# Mutating a nanobody against a DUF5082 protein

The target was the DUF5082 domain-containing protein from Pantoea dispersa.

Target sequence: MSALSARYEGALKENQDMKYALSAADSGERRRADELKESRLGALNAALLSISNRITETHKELYETSATAAYYQKECEKNDGGAFSNTCEMASRYGLQAASLREQIGSLEKNAEILNEQILALDSKG

Starting nanobody, numbered sequentially along the chain: QVQLVETGGGLVQAGGSLRLSCAASGSTSVLSLMGWFRQAPGKEREFVATIRRRRGITYYADSVKGRFTISRDNGKNMVYLQMHSLKPEDTAIYYCAASILYITVDPANYVYWGQGTQVTVSS

The two are predicted to dock like this:
């Protein structure tokens, strides 16, 4: 972890401390609402981090699968009059797997979008 | 699915200015942060600046603060890096990058990357 990440977390705490100070003349209800908002933002960010890691892992798998599909496609196109192997079948199989991985990335991105909308709504109201 | 394309790199004299542009396309509503990283020859990729797309809040590396300005045009899914007072030390490949996270300066947390654009600052 970088010193920049630690400074960011320190700034978040200072911001929250200021919220509590500004509400000191206010009821405990306002302070409790601020605490719940911060807890929800933290949970949403943790969920986004999990999705971000999954997207990264799936992109890596997609890259490797696509490279494998391209390799077999190139071998399949090397037609010398009868050196048939299962390379064309393998190219098709890895191509379909790559398409499935792209769909998985799309699903993860949709889930991240839903969480980001919740963060935006929470941040705007408060 | 998300694609980032940088433009605006080039050769400029020390003290000069350059403006980089990054166009995002595809499923861009997933993006929370867009920003810039750079990599000089023989060095690790370093954070330059990032902006929260929906709120416009900006963050800068200390080495560029006061000289560089990041801005956005969400209607066109564009992010800009205006660079002033350029130094030979700013010579690098500049990458546009995007994250789904609320805030981060760690390149490991940016999932989407452009191909990069070369900025060369001559003395």
């Amino acid at each position: 972890m970088s010193a920049l990440s630690a400074r960011y977390e320190g700034a978040l705490k200072e911001n929250q401390d200021m919220k509590y100070a500004l509400s000191a003349a206010d009821s405990g209800e306002r302070r409790r609402a601020d605490e719940l908002k911060e807890s929800r933002l933290g949970a949403l960010n943790a969920a986004l981090l999990s999705i971000s890691n999954r997207i990264t892992e799936t992109h890596k798998e997609l890259y490797e699968t696509s490279a494998t599909a391209a390799y077999y496609q190139k071998e399949c196109e090397k037609n010398d009059g009868g050196a048939f192997s299962n390379t064309c079948e393998m190219a098709s199989r890895y191509g379909l797997q790559a398409a499935s991985l792209r769909e998985q990335i799309g699903s993860l991105e949709k889930n991240a979008e839903i969480l980001n909308e919740q963060i935006l709504a929470l941040d705007s109201k408060g | 699915q998300v694609q980032l394309v940088e433009t605006g790199g080039g050769l400029v004299q020390a003290g000069g200015s350059l403006r980089l542009s990054c166009a995002a396309s595809g499923s861009t509503s997933v993006l929370s942060l867009m920003g810039w990283f750079r990599q000089a020859p023989g060095k690790e990729r370093e954070f330059v600046a990032t902006i929260r797309r929906r709120r416009g809040i900006t963050y800068y590396a200390d080495s560029v603060k006061g000289r560089f300005t990041i801005s956005r045009d969400n209607g066109k899914n564009m992010v800009y890096l205006q660079m002033h007072s350029l130094k030979p030390e700013d010579t690098a490949i500049y990458y546009c990058a995007a994250s789904i996270l609320y805030i981060t300066v760690d390149p490991a947390n940016y999932v989407y990357w452009g191909q990069g654009t070369q900025v060369t600052v001559s003395s």

Every structure and every effect on binding here was computed from a prediction of the interface, and none was measured.

## CDR3 and the target's nonpolar side chains

Let's begin with S27T/I100V/Y112I. In CDR1, Ser27 grazed the target's Glu109, to which CDR3's Tyr112 made a hydrogen bond. Ile100 nestled against target Leu48, Ile51, Ser52 and Ala112. So here's the deal with this mutant: it was predicted to bind far worse than the start. It had no reliable pose, so no single mutation could be blamed.

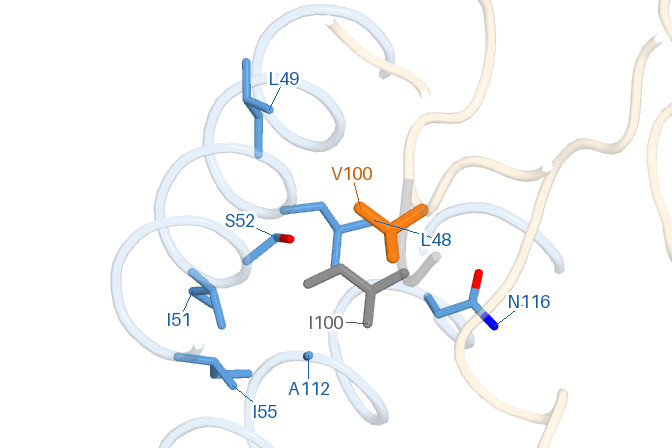
Position 100 in I100V, near target Leu48, Ile51, Ser52 and Ala112, with the old side chain gray, the new one orange and target residues blue. Each close-up shows one of several predicted models, with close polar atoms joined by dashes; a bond that most other predictions lack is treated as absent in the text.

Next came I100V alone, trimming one carbon from that nestled isoleucine. For I100V, predicted binding was lower. Its placement was uncertain too, but valine may have filled the space less well.

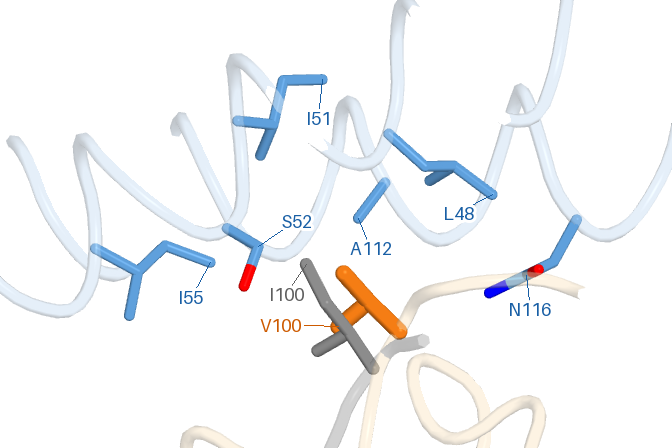
I100V beside target Leu48, Ile51, Ser52 and Ala112.

L101D changed the neighboring leucine, which rested on target Leu48 and Leu49. This mutant, modelled with the target, was seemingly a weaker binder. No convincing complex emerged, plausibly because a charged aspartate gains little by trading water for two leucines.

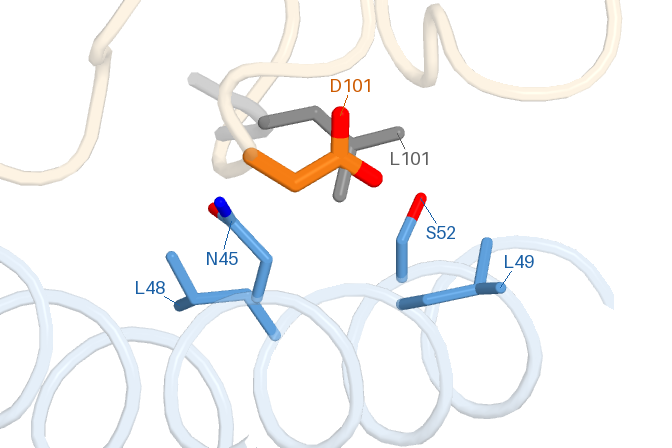
L101D beside target Leu48 and Leu49.

V105W enlarged a CDR3 valine that had no consistent target contact. Here the prediction was worse binding, so the start remained the running best. The pose was unresolved, and the contacts offered no explanation.

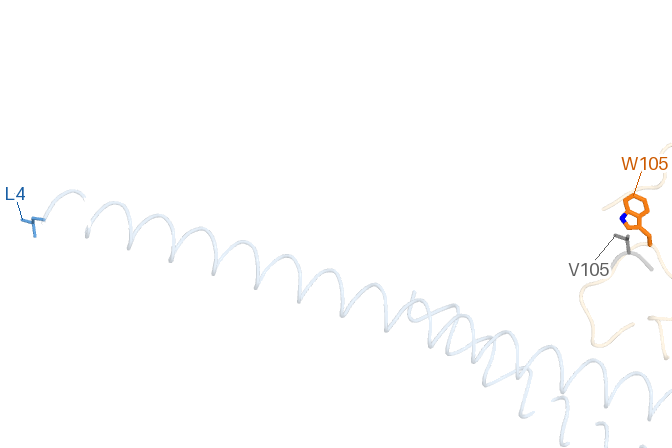
V105W with target Leu4.

## CDR1, CDR2 and CDR3 along the target's helices

Now take V30A/S32A/R55L. Val30 touched the target's Glu109 and made a backbone hydrogen bond with its Asn116, which Ser32 just brushed. In CDR2, Arg55 lay against target Asp123 and Ser124, forming a salt bridge with Asp123 and a hydrogen bond to its backbone. For this mutant, predicted binding was higher, and it became the running best.

The pose shifted. Ala30 kept only the Glu109 contact, Ala32 still brushed Asn116, and Leu55 settled on target Leu120. Binder Arg52 now paired with Asp123, and Ile100 made a backbone hydrogen bond with Asn116. The nonpolar contact or the new seating may have helped, but the three mutations shared the credit.

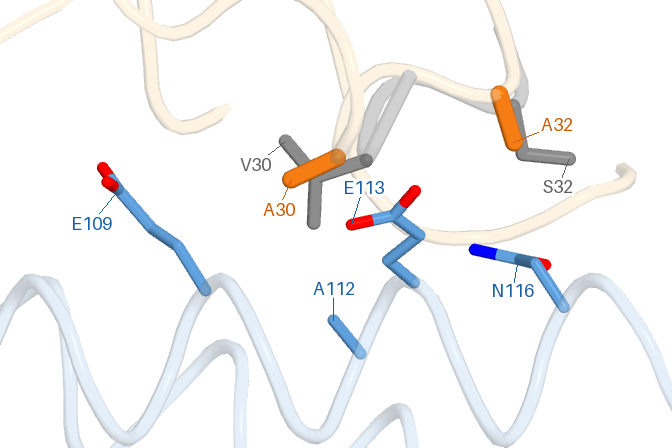
V30A and S32A near target Glu109, Glu113 and Asn116.

On that background came S29T/L101Y/Y112E. Ser29 touched and hydrogen-bonded to target Glu113, Leu101 lay on target Leu48 and Leu49, and Tyr112 bonded to target Glu109. Modelled in the complex, this mutant seemed a far weaker binder. It found no dependable position. Glutamate may have repelled Glu109, or tyrosine may have crowded the leucines.

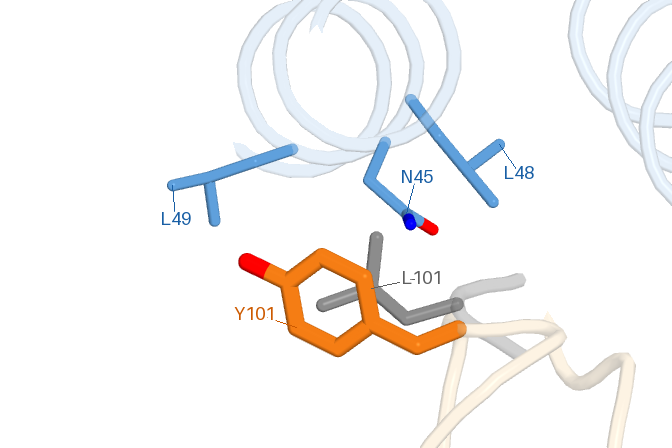
L101Y near target Asn45, Leu48 and Leu49.

S29D/L55Y/I100F replaced the serine bonded to target Glu113, the leucine on target Leu120, and the isoleucine contacting target Ile51, Ser52, Ala112 and Asn116. Here's the deal with this one: it was predicted to bind far worse. Without a trustworthy pose, we could only suspect repulsion between Asp29 and Glu113, or rings too bulky for their sites.

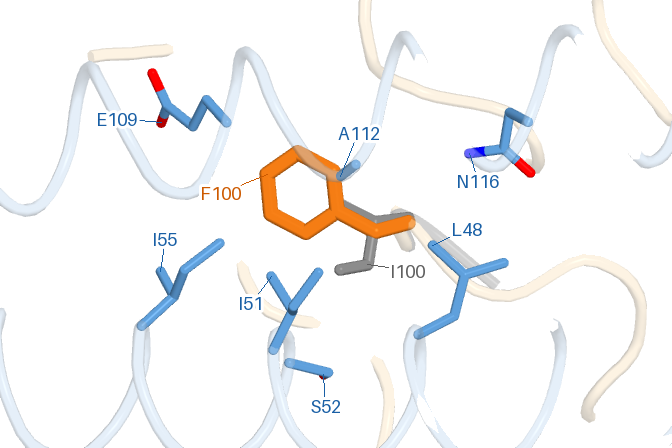
I100F laid onto the earlier design's pose, among target Leu48, Ile51, Ser52 and Ala112.

Then I100V returned, shortening the same isoleucine in the running best. This time, predicted binding was about steady, and the mutation was not kept. Valine lost target Ile51 but held Ser52, Ala112 and the backbone bond with Asn116. Since it had hurt the starting design, its cost apparently depended on the surrounding interface.

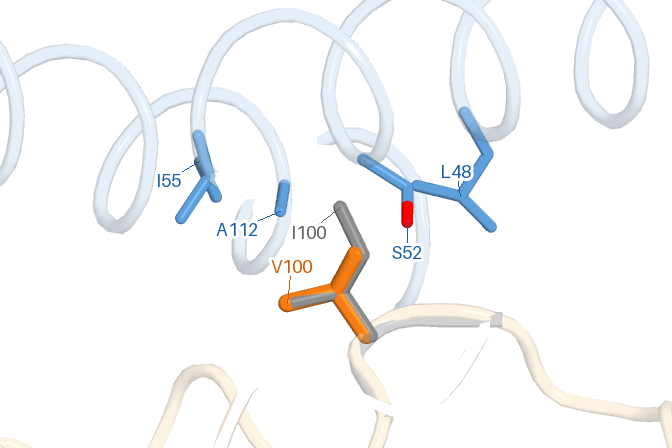
I100V, with the old binder laid onto the new pose, near target Ser52 and Ala112.

In S27N/A32S/L55E, the outgoing Ser27 and Ala32 skimmed target Glu109 and Asn116 respectively, while Leu55 leaned on target Leu120. The modelled mutant was seemingly no different as a binder, and the running best stood.

In a shifted pose, Asn27 hydrogen-bonded to Glu109, and Ser32 still skimmed Asn116. Glu55 kept the Leu120 contact but brought negative charge near the target's Asp123, which lost its salt bridge with binder Arg52. Gains and losses perhaps cancelled.

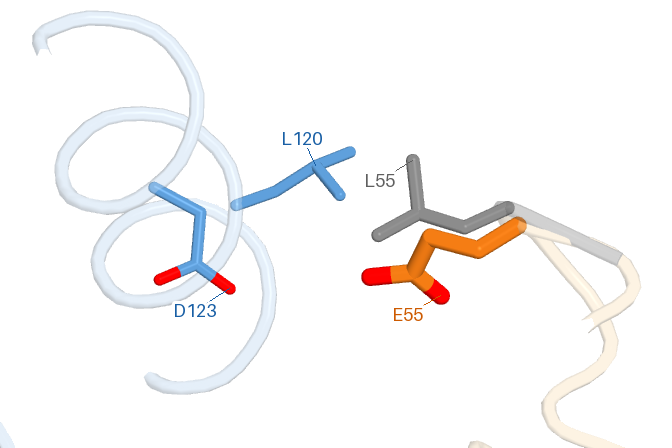
L55E beside target Leu120 and Asp123.

Y102V replaced a CDR3 tyrosine that spanned target Asn45 and Ile119. This mutant was predicted to bind better, and it became the running best. Valine touched only Ile119, so added contact could not explain the gain. Perhaps a compact nonpolar side chain was easier to accommodate there.

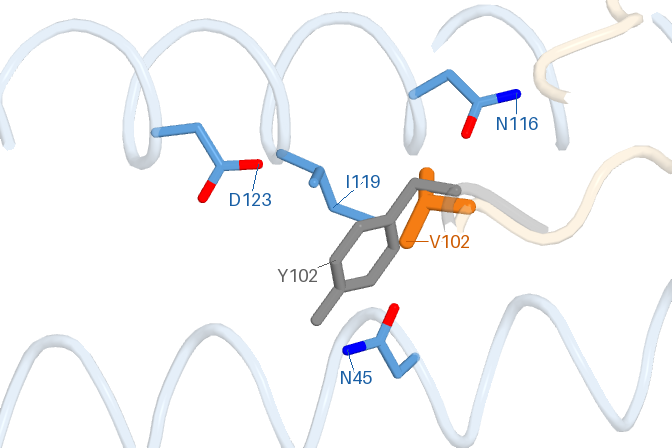
Y102V near target Asn45 and Ile119.

S29V/L101Q/Y112G revisited the hydrogen-bond partners of target Glu113 and Glu109, along with the leucine on target Leu48 and Leu49. For this trio, predicted binding was far lower. The nanobody could not be placed reliably. Losing both hydroxyls and setting a polar amide against leucines could each have contributed.

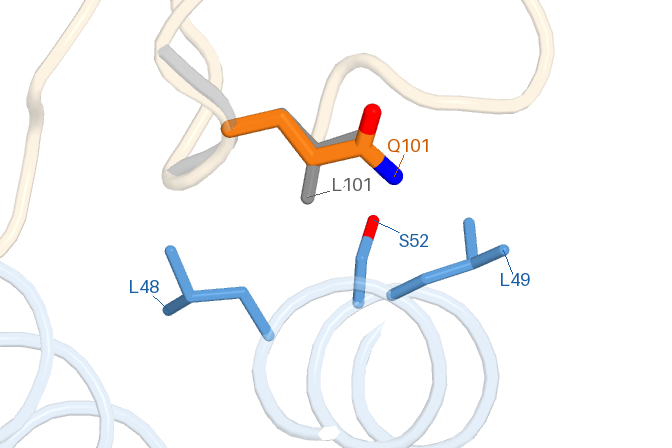
L101Q laid onto the earlier design's pose, beside target Leu48, Leu49 and Ser52.

L55N changed only the leucine resting on target Leu120. Modelled with the target, it was seemingly a weaker binder. Asparagine hardly reached Leu120, suggesting that this packing mattered. The longer glutamate had preserved it earlier, albeit alongside other mutations.

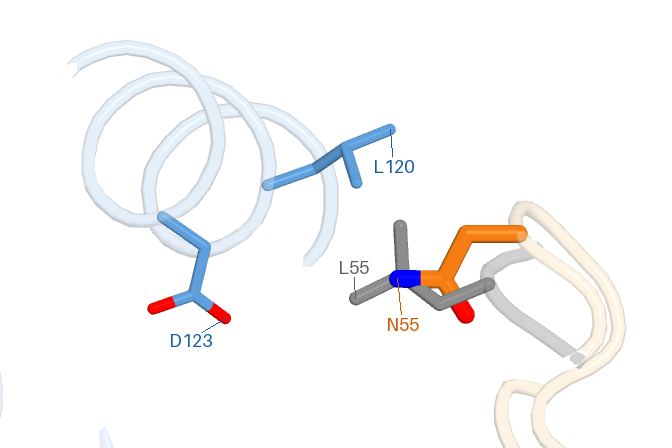
L55N beside target Leu120 and Asp123.

Next was S29R/A32V/Y112F. Ser29 and Tyr112 hydrogen-bonded to target Glu113 and Glu109, and Ala32 lightly touched target Asn116. So here's the deal: predicted binding was far worse. No clear pose emerged. Phenylalanine lacked tyrosine's hydrogen-bonding hydroxyl, and arginine, despite its complementary charge, may have been too long for serine's place.

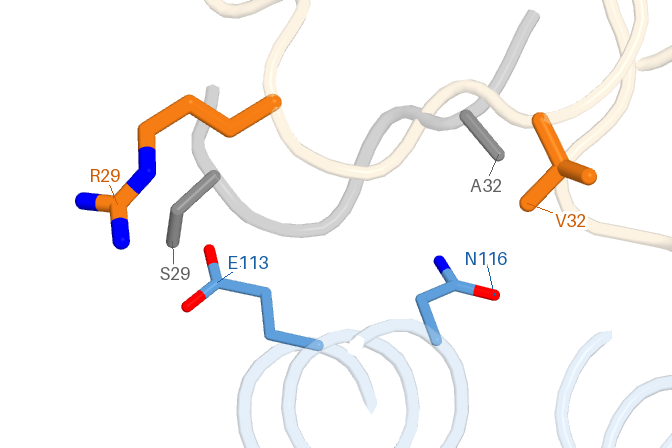
S29R and A32V near target Glu113 and Asn116.

## The loop margins and the patch around target Asn116

I103S/A108E altered two CDR3 residues with no lasting target contact. For this pair, predicted binding was higher, giving a new running best. Ser103 still made no regular contact, and Glu108 only grazed target Thr56. The contacts did not explain the gain, though polar side chains may have suited exposed parts of the loop.

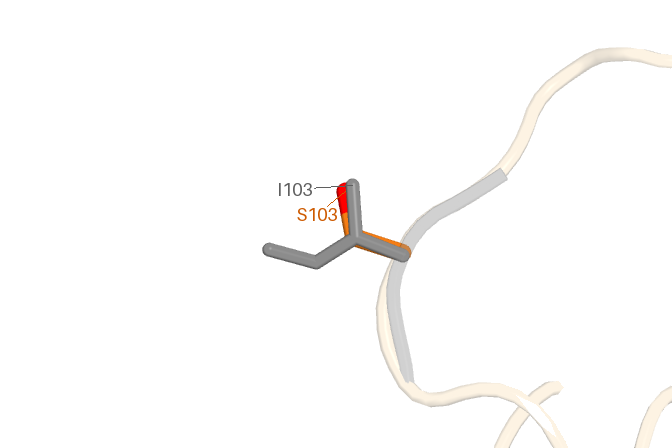
I103S, with no target residue close enough to draw.

I57G/V105T also changed residues without a stable hold on the target, in CDR2 and CDR3 respectively. This mutant, modelled in the complex, seemed a weaker binder. Neither new residue engaged the target. Elsewhere, binder Val111 gained contact with target Ser52, while binder Arg52 stopped packing against target Asp123, so the effect was probably indirect.

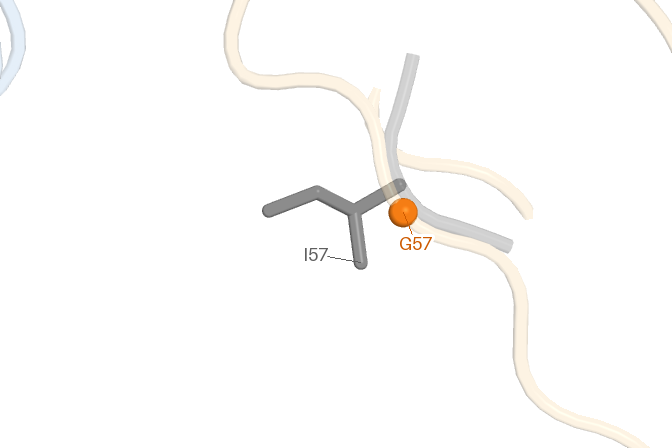
I57G, with no target residue near enough to show.

In A32N/V102M, the original alanine brushed target Asn116 and the valine sat on target Ile119. The prediction here was far worse binding. Asn32 gained a hydrogen bond to Asn116, and Met102 kept the Ile119 contact. But the binder's Ile100 lost its backbone bond with Asn116, and its Arg52 lost packing against target Asp123. The larger side chains may have disturbed more than the new bond repaid.

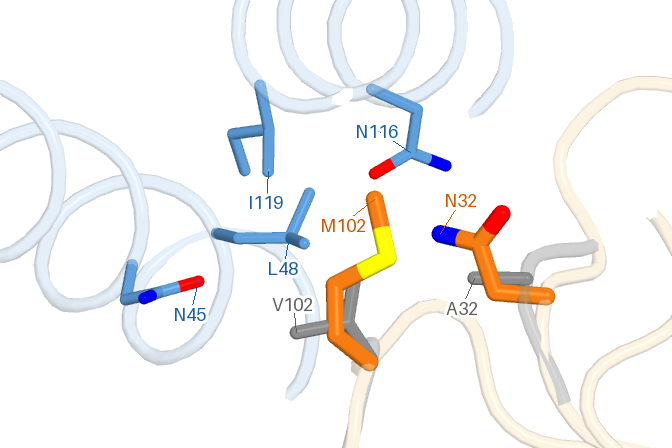
V102M and A32N near target Asn116 and Ile119.

I57G by itself removed a side chain that had no steady partner on the target. For I57G, predicted binding was lower. Glycine made no steady contact either, yet binder Arg52 lost both its packing and its salt bridge with target Asp123. A more flexible CDR2 may have let that arginine drift.

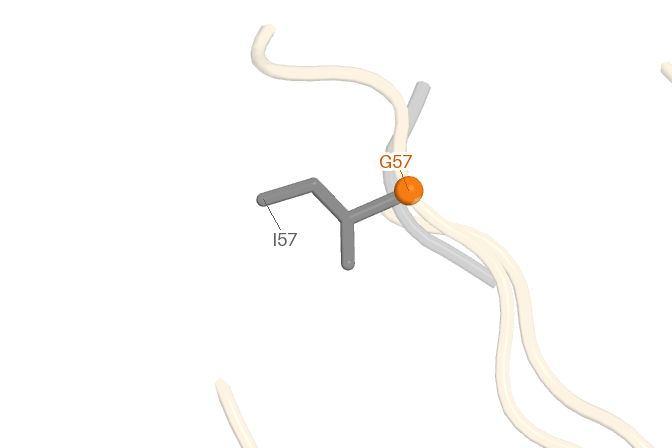
I57G on its own, with no target residue close enough to appear.

## The interface as a whole

The overall best was V30A/S32A/R55L/Y102V/I103S/A108E. It was predicted to bind far better than the start, with moderate confidence in its interface.

Final sequence: QVQLVETGGGLVQAGGSLRLSCAASGSTSALALMGWFRQAPGKEREFVATIRRRLGITYYADSVKGRFTISRDNGKNMVYLQMHSLKPEDTAIYYCAASILVSTVDPENYVYWGQGTQVTVSS

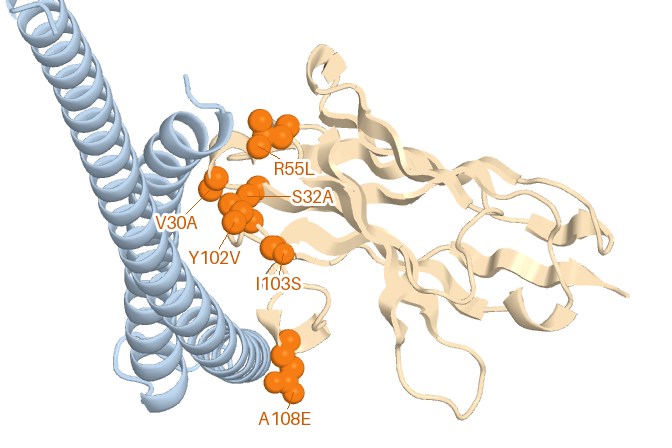
The whole final complex, with the target pale blue, the binder pale orange and side chains that differ from the start as orange spheres.

So what did this target want? The predictions favored aliphatic side chains in CDR3: Ile100 against target Leu48, Ile51, Ser52 and Ala112, Leu101 against target Leu48 and Leu49, and a compact Val102 on target Ile119. Val111, never mutated, covered target Ile55. In CDR2, they favored enough reach at position 55 to meet target Leu120, as leucine had.

The favored design also gave the target's acidic residues polar partners. Binder Ser29 and Tyr112 hydrogen-bonded to Glu113 and Glu109, while binder Arg52 and Arg54 formed salt bridges with Asp123 and Glu117. Near target Asn116, it kept small alanines at 30 and 32, with backbone hydrogen bonds from Ala30 and Ile100.

The predictions disfavored aspartate at binder position 101, asparagine at 55, glycine at 57 and tryptophan at 105. Every mutant that replaced Ser29 or Tyr112 also fared far worse, although neither was changed alone, so keeping both was the cautious choice.